Client: A methionine surrounded by lysines marks this site on tRNA(adenine(34)) deaminase.

The target is: MDKFMKMAINEAKKGIELGHGGPFGSVIVKEGKVVSKGHNHVVVNHDPTHHGEIDAIRKAGKKLKTFDLSGCTLYTTAEPCPMCLGAILWANIDKVYYGCNINDTELIGFRDKRFYEDDWKKYTKLTEVDREACLALFNDYLNQETKTNY

The starting minibinder is: MKNLSKIEQFLYIMADFVDEVEDEVMENYNDEVQDMAVDMYDVLSELAKNPEKYDEVLEKLEEFKEKVEEKLDNEELVEKFEEFMEKLEELLQ

This is the structural model for those sequences.
């Protein structure tokens, strides 16, 4: 077993034993060195976004003092859901190794597969309002001398 | 007083110890010691299910501590082992 995947499994076990959340652990590595370890805290923190991948990404950003995790590899116990995949993309993480696939995760009662397959419009609605006012804000930002895009 | 079971207290302290040891060992030690580090969660967590294995688990922890001491002069990490072993005795013996 890969040592980094074993560490991700250890994180997941820690989370379950302490009642933090489901069996989801992650480890971020750069240049062969561990940058961060994370696990699911959804239950303990009452935070539906606090997945193992999110936890590890936030910790890695803090440790490296950057929002750009280029050159990093993520080891995670389960195939990322659409939210965590989006976070991985925003972070510029180069490689992801996952253990259990999305079907395995569904079989133990988590909704990850459903969010890839189902039409999201049956759960929520996106409505455009006040575009002109919000666009004015975007134009103010565009005209700033100092800005950081990501 | 609500008494968090000694096992629950052990799980918190053990998780913290393993996390600190993994961080130090994965950064500064060779593959042999790294293998011992990543296996340590399973070794220690066995006590939550099978407290009668205390002596067996303590022996494995001492072996790991010896490997750590043998490879590098790391007083801070050795102190963490000793603190943890003292906590083990308080909680599970």
């Amino acid at each position: 077993m890969d040592k980094f995947m074993k560490m991700a499994i250890n994180e997941a076990k820690k989370g379950i034993e302490l009642g933090h959340g489901g069996p989801f652990g992650s480890v971020i590595v750069k240049e062969g060195k561990v940058v961060s370890k994370g696990h699911n805290h959804v239950v303990v923190n009452h935070d539906p976004t606090h997945h193992g991948e999110i936890d590890a990404i936030r910790k890695a950003g803090k440790k490296l003092k950057t929002f750009d995790l280029s050159g990093c590899t993520l080891y995670t116990t389960a195939e990322p859901c659409p939210m965590c995949l989006g976070a991985i993309l925003w972070a510029n993480i180069d490689k992801v190794y996952y253990g259990c696939n999305i079907n395995d995760t569904e079989l133990i009662g988590f909704r990850d597969k459903r969010f890839y397959e189902d039409d999201w419009k049956k759960y929520t609605k996106l409505t455009e309002v006040d575009r002109e006012a919000c666009l004015a804000l975007f134009n103010d930002y565009l005209n700033q001398e100092t800005k950081t895009n990501y | 007083m609500k008494n968090l079971s000694k096992i629950e207290q052990f799980l918190y302290i053990m998780a913290d110890f393993v996390d600190e040891v993994e961080d130090e060992v994965m950064e500064n030690y060779n593959d042999e010691v790294q293998d011992m580090a990543v296996d340590m969660y399973d070794v220690l967590s066995e006590l939550a299910k099978n407290p009668e294995k205390y002596d067996e688990v303590l022996e494995k922890l001492e072996e790991f501590k010896e490997k750590v001491e043998e490879k590098l002069d790391n007083e801070e990490l050795v102190e963490k082992f000793e603190e943890f072993m003292e906590k083990l005795e308080e909680l599970l013996q």

How do they meet?

Consultant: Every structure and binding outcome here is computed, not measured. Binder helices 1 and 2 cover that methionine, target M7, while their acidic residues pair with target K3, K6, K13, K14 and K37.

Client: Does E22K with V38W make it bind better?

Consultant: No, predicted binding is far worse. E22 in helix 1 pairs with target K37, and V38 in helix 2 rests against target K6 and M7. The variant has no reliable placement; charge repulsion or crowding could each be responsible.

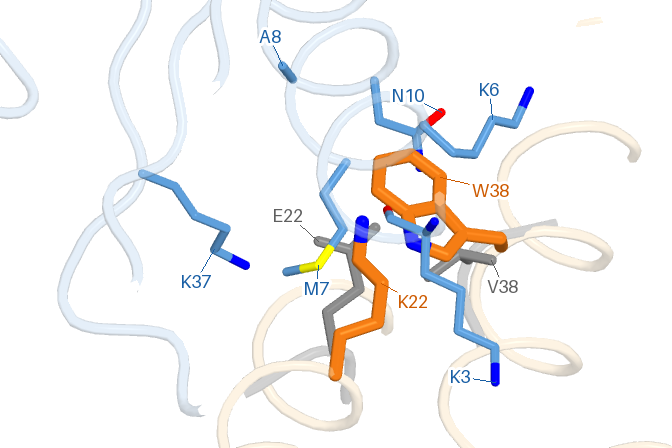
E22K and V38W overlaid on the earlier pose, with old side chains gray, new ones orange, and target residues including M7 and K37 blue. The close-ups each come from a single predicted structure, whose polar contacts are dashed; a bond that most other predictions lack is treated as absent in the text.

Client: Would N28Y tighten or loosen the grip?

Consultant: Loosen it greatly, in the prediction. This loop asparagine has no lasting target contact, so the contacts don't explain why docking becomes uncertain.

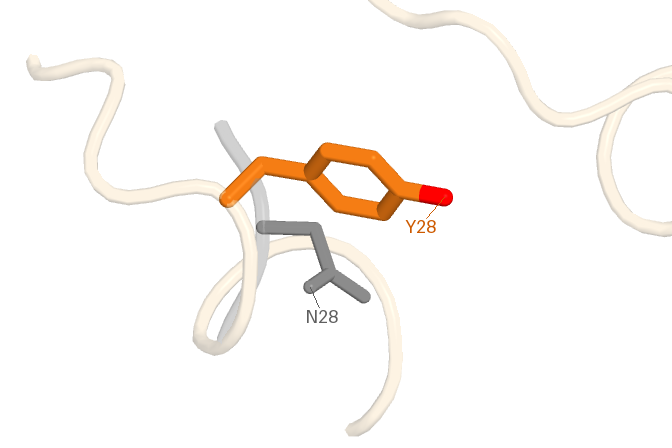
N28Y overlaid on the earlier pose, with no target residue nearby.

Client: Should I anticipate weaker binding from D42W?

Consultant: Yes, much weaker binding is anticipated. D42 in helix 2 bridges target K6 and K13. Tryptophan cannot form those salt bridges, which may be why no convincing complex emerges.

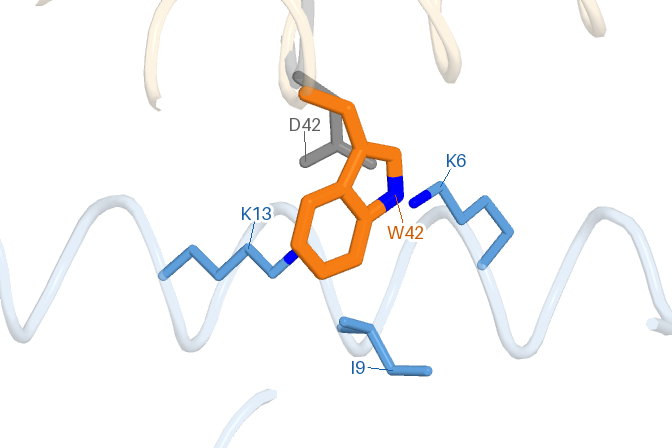
D42W overlaid on the earlier pose, beside target K6, I9 and K13.

Client: What happens if we go with M14K?

Consultant: Predicted binding improves, making this the incumbent, our best design so far. The helix 1 methionine has no steady partner, whereas lysine reaches target E17, apparently exploiting a negative charge on a mostly positive surface. Binder L11 also gains contact with that glutamate.

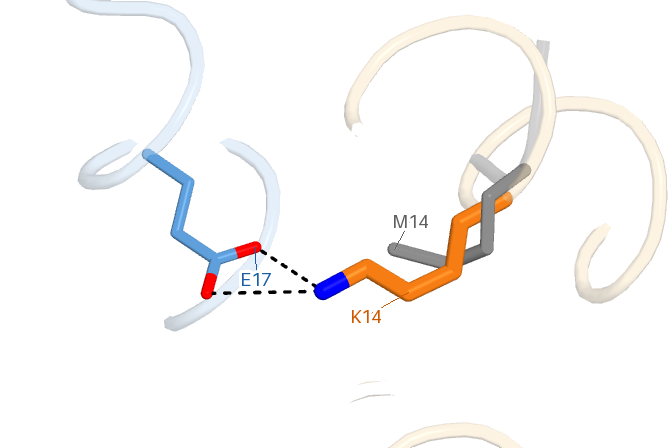
M14K beside target E17.

Client: Does adding L11Y and E89K help?

Consultant: No, computed binding is far worse. Either side chain at binder position 11 lies against target E17, and position 89 in helix 4 stays off the interface. Binder E22 loses its hydrogen bond to target N10, and binder D35 its salt bridge to target K3, but neither replacement can be singled out.

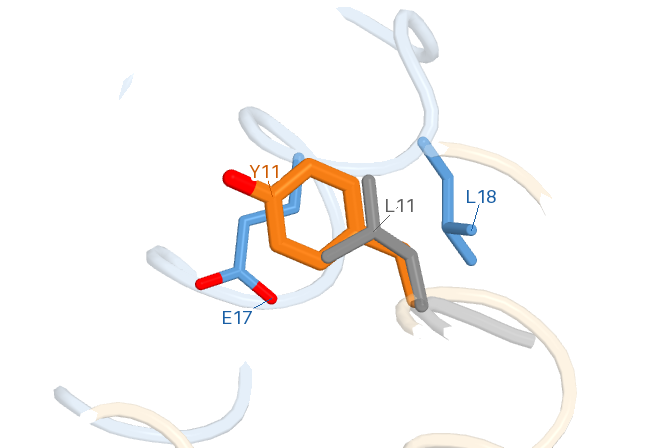
L11Y beside target E17 and L18.

Client: Would A15Q with E22D tighten the hold?

Consultant: It is expected to loosen sharply. In helix 1, A15 touches target K14, while E22 bonds to target N10 and K37. The variant docks unreliably, perhaps because glutamine needs more room or aspartate lacks the reach.

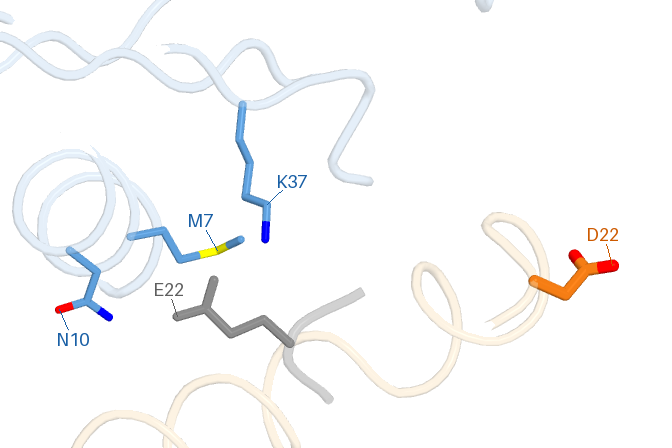
E22D overlaid on the earlier pose, near target M7, N10 and K37.

Client: Would D19F bind less well than the incumbent?

Consultant: Yes, far less well, by prediction. D19 in helix 1 pairs with target K14 and K37; phenylalanine instead packs against target N10 and K14. The salt bridges seem worth more, even with the target's like-charged E11 near the aspartate.

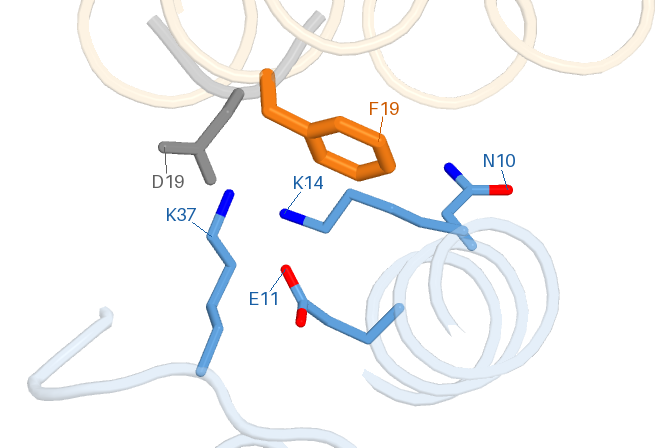
D19F among target N10, E11, K14 and K37.

Client: What does K67L do to binding?

Consultant: It gets much weaker in the model. Neither residue at this helix 3 position engages the target, and the contacts offer no explanation.

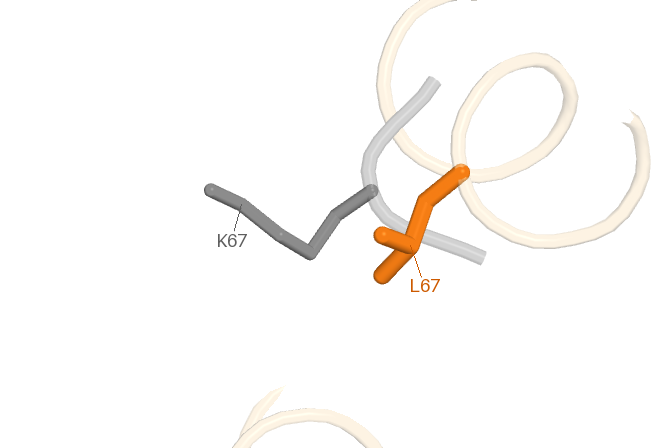
K67L, with no target residue close enough to draw.

Client: Do Y29D and Y41H make a better binder?

Consultant: Yes, predicted binding goes up, and both join M14K in the incumbent. In the loop, aspartate replaces an unengaged tyrosine and pairs with target K33. In helix 2, the smaller histidine gives up contact with target K14 but still lies against target N10 and K13 and hydrogen-bonds to E17. The added salt bridge is a plausible reason, though neither replacement appears alone.

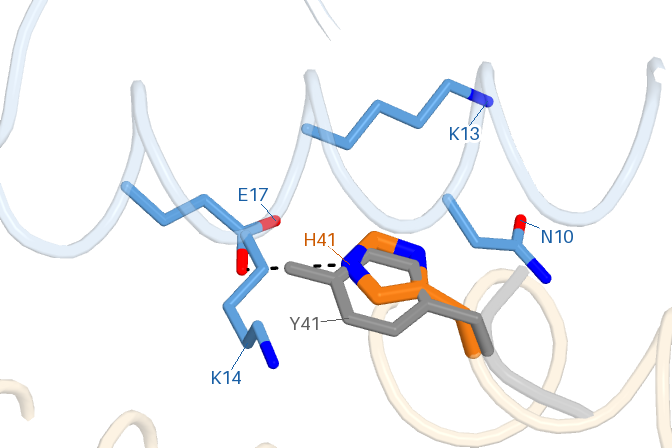
Y41H among target N10, K13, K14 and E17.

Client: Would D35M with E89K tighten or loosen things?

Consultant: Loosen them considerably, the prediction says. Methionine in helix 2 still touches target K3 but cannot offset its charge as aspartate does, and binder E22 loses target M7 and N10. Binder position 89 remains unengaged, yet could share the blame.

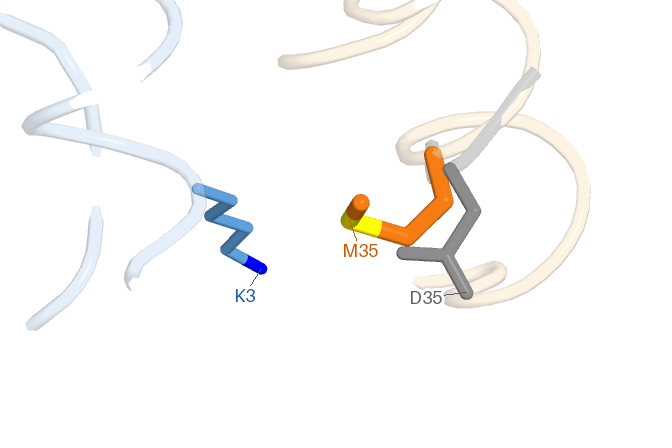
D35M beside target K3.

Client: Would you expect a loss from L11Y with D31E?

Consultant: Yes, weaker binding is expected. Tyrosine keeps leucine's contact with target E17, but in helix 2 the salt bridge from D31 to target K3 dwindles to a graze. Keeping the charge apparently doesn't guarantee the geometry, although either replacement may contribute.

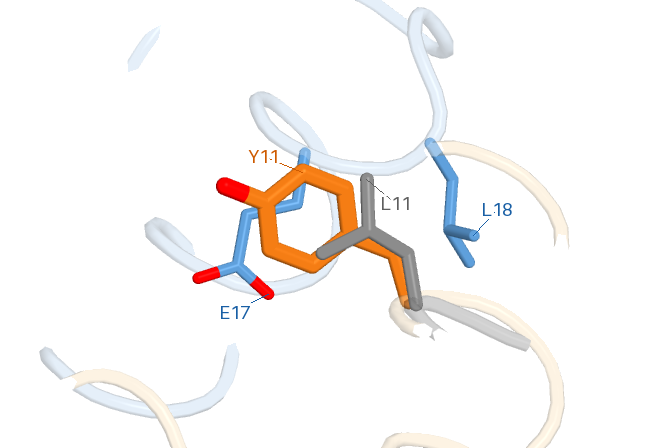
L11Y near target E17 and L18.

Client: What happens with K14M and H41N?

Consultant: Predicted binding falls steeply. Binder K14 and H41 both bond to target E17, and the variant finds no dependable orientation. Methionine removes the charge, and asparagine may be too short to substitute for histidine.

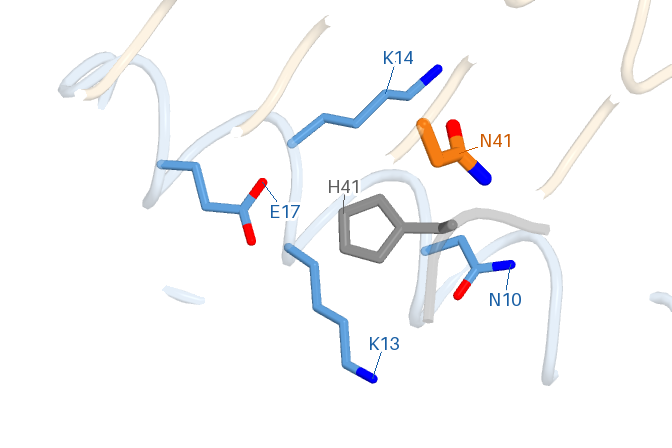
H41N with target N10, K13, K14 and E17.

Client: Does D31Q with H41R improve binding?

Consultant: No, modelled binding is much worse. Arginine turns histidine's hydrogen bond with target E17 into a salt bridge, while glutamine reduces aspartate's salt bridge with target K3 to a hydrogen bond. Arginine also lies against target K13 and K14, where repulsion could outweigh its gain.

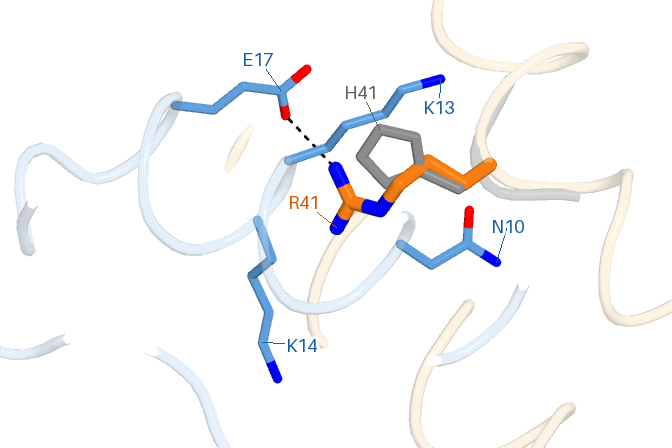
H41R among target N10, K13, K14 and E17.

Client: Would N28Y tighten or loosen the present incumbent's grip?

Consultant: Neither, likely; the prediction is about level, so the incumbent stays. Both loop residues lack a steady target partner. The contrast with the earlier N28Y variant suggests that a replacement's effect depends on the surrounding sequence.

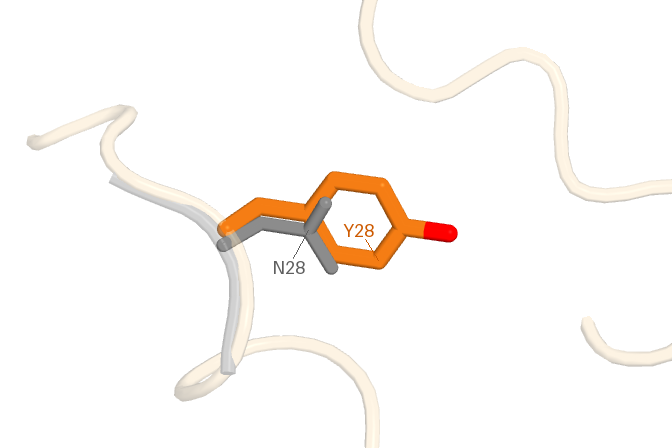
N28Y, with no target residue in range.

Client: Should A15Q with D35K bind less well?

Consultant: Yes, a large drop is anticipated. Glutamine retains alanine's contact with target K14, but binder D31, Q34 and position 35 all let go of target K3. Repulsion between the two lysines is a reasonable guess, though A15Q isn't cleared.

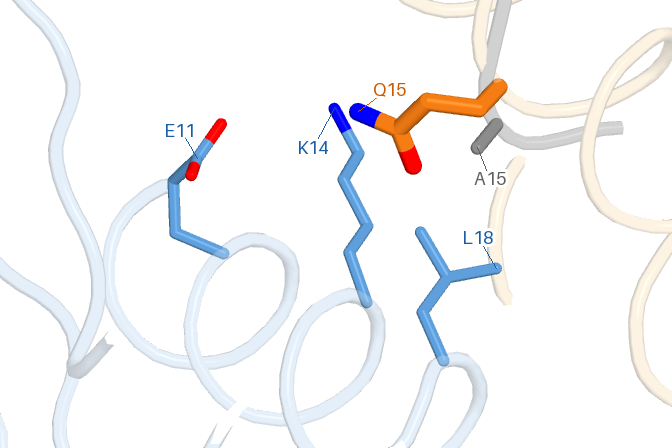
A15Q beside target E11, K14 and L18.

Client: And if we go with E27Y and H41N?

Consultant: Computed binding gets far weaker. E27 in helix 1 has a backbone hydrogen bond with target K33, and binder H41 bonds to target E17. With no trustworthy arrangement for the variant, it is unclear which disturbance matters.

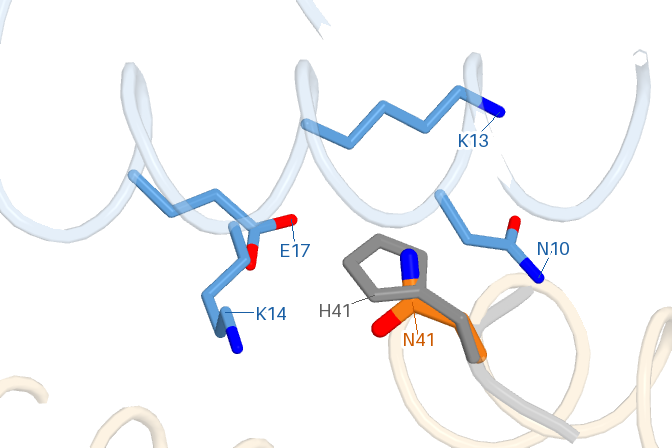
H41N near target N10, K13, K14 and E17.

Client: Does M26P with Q34E bind better?

Consultant: No, it is predicted to bind far worse. Binder M26 covers target M7, and binder Q34 leans on target K3. The variant's placement is uncertain; proline may distort helix 1, but its effect can't be separated from the glutamate's.

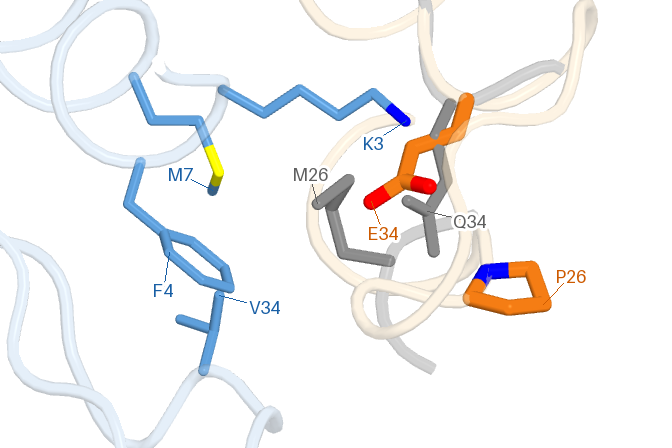
M26P and Q34E overlaid on the earlier pose, near target K3, F4, M7 and V34.

Client: Would D39N tighten or loosen the hold?

Consultant: Neither, by prediction, and it isn't kept. Both side chains in helix 2 merely brush target K6, so this charge probably contributes little.

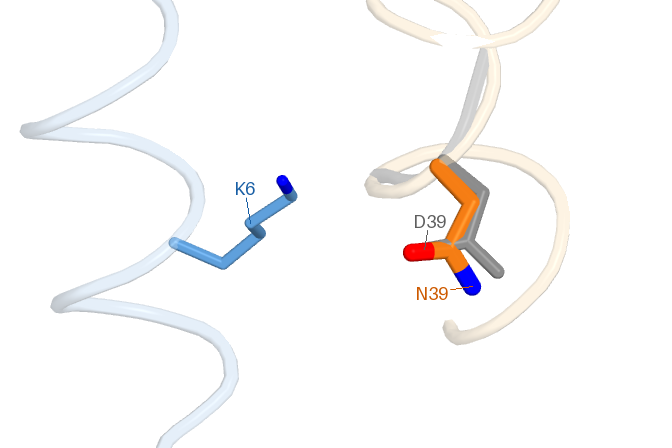
D39N beside target K6.

Client: Which design comes out best?

Consultant: The one carrying M14K, Y29D and Y41H, predicted to bind far better than the start: MKNLSKIEQFLYIKADFVDEVEDEVMENDNDEVQDMAVDMHDVLSELAKNPEKYDEVLEKLEEFKEKVEEKLDNEELVEKFEEFMEKLEELLQ

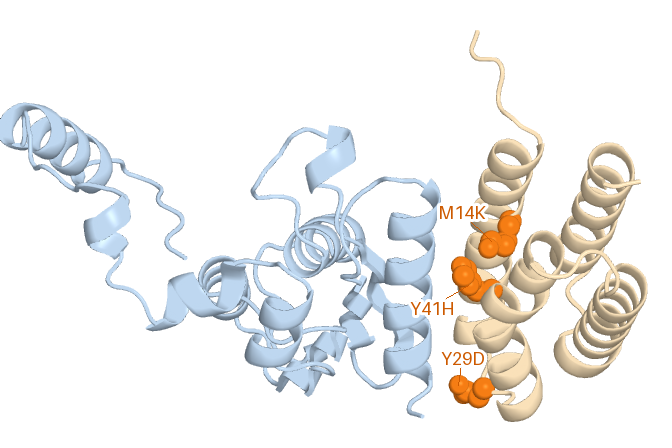
The final complex, with the target pale blue, the binder pale orange, and M14K, Y29D and Y41H as orange spheres.

Client: So what does this target want from a binder?

Consultant: The predictions favor acids facing its lysines: binder D19 for target K14 and K37, E22 and D23 for target K37, D29 for target K33, D31 and D35 for target K3, and D42 for target K6 and K13. Single replacements support D19 and D42 most directly.

Around target E17 they favor lysine at binder position 14 and a hydrogen-bonding ring, here histidine, at 41. Binder M26 and V38 supply nonpolar cover for target M7, and the small binder A15 sits against target K14.

They disfavor trading salt bridges for aromatic bulk. Less certainly, because those replacements come in pairs, they discourage positive charges facing the lysines, changing the length of paired acids, asparagine at binder position 41, and proline in helix 1.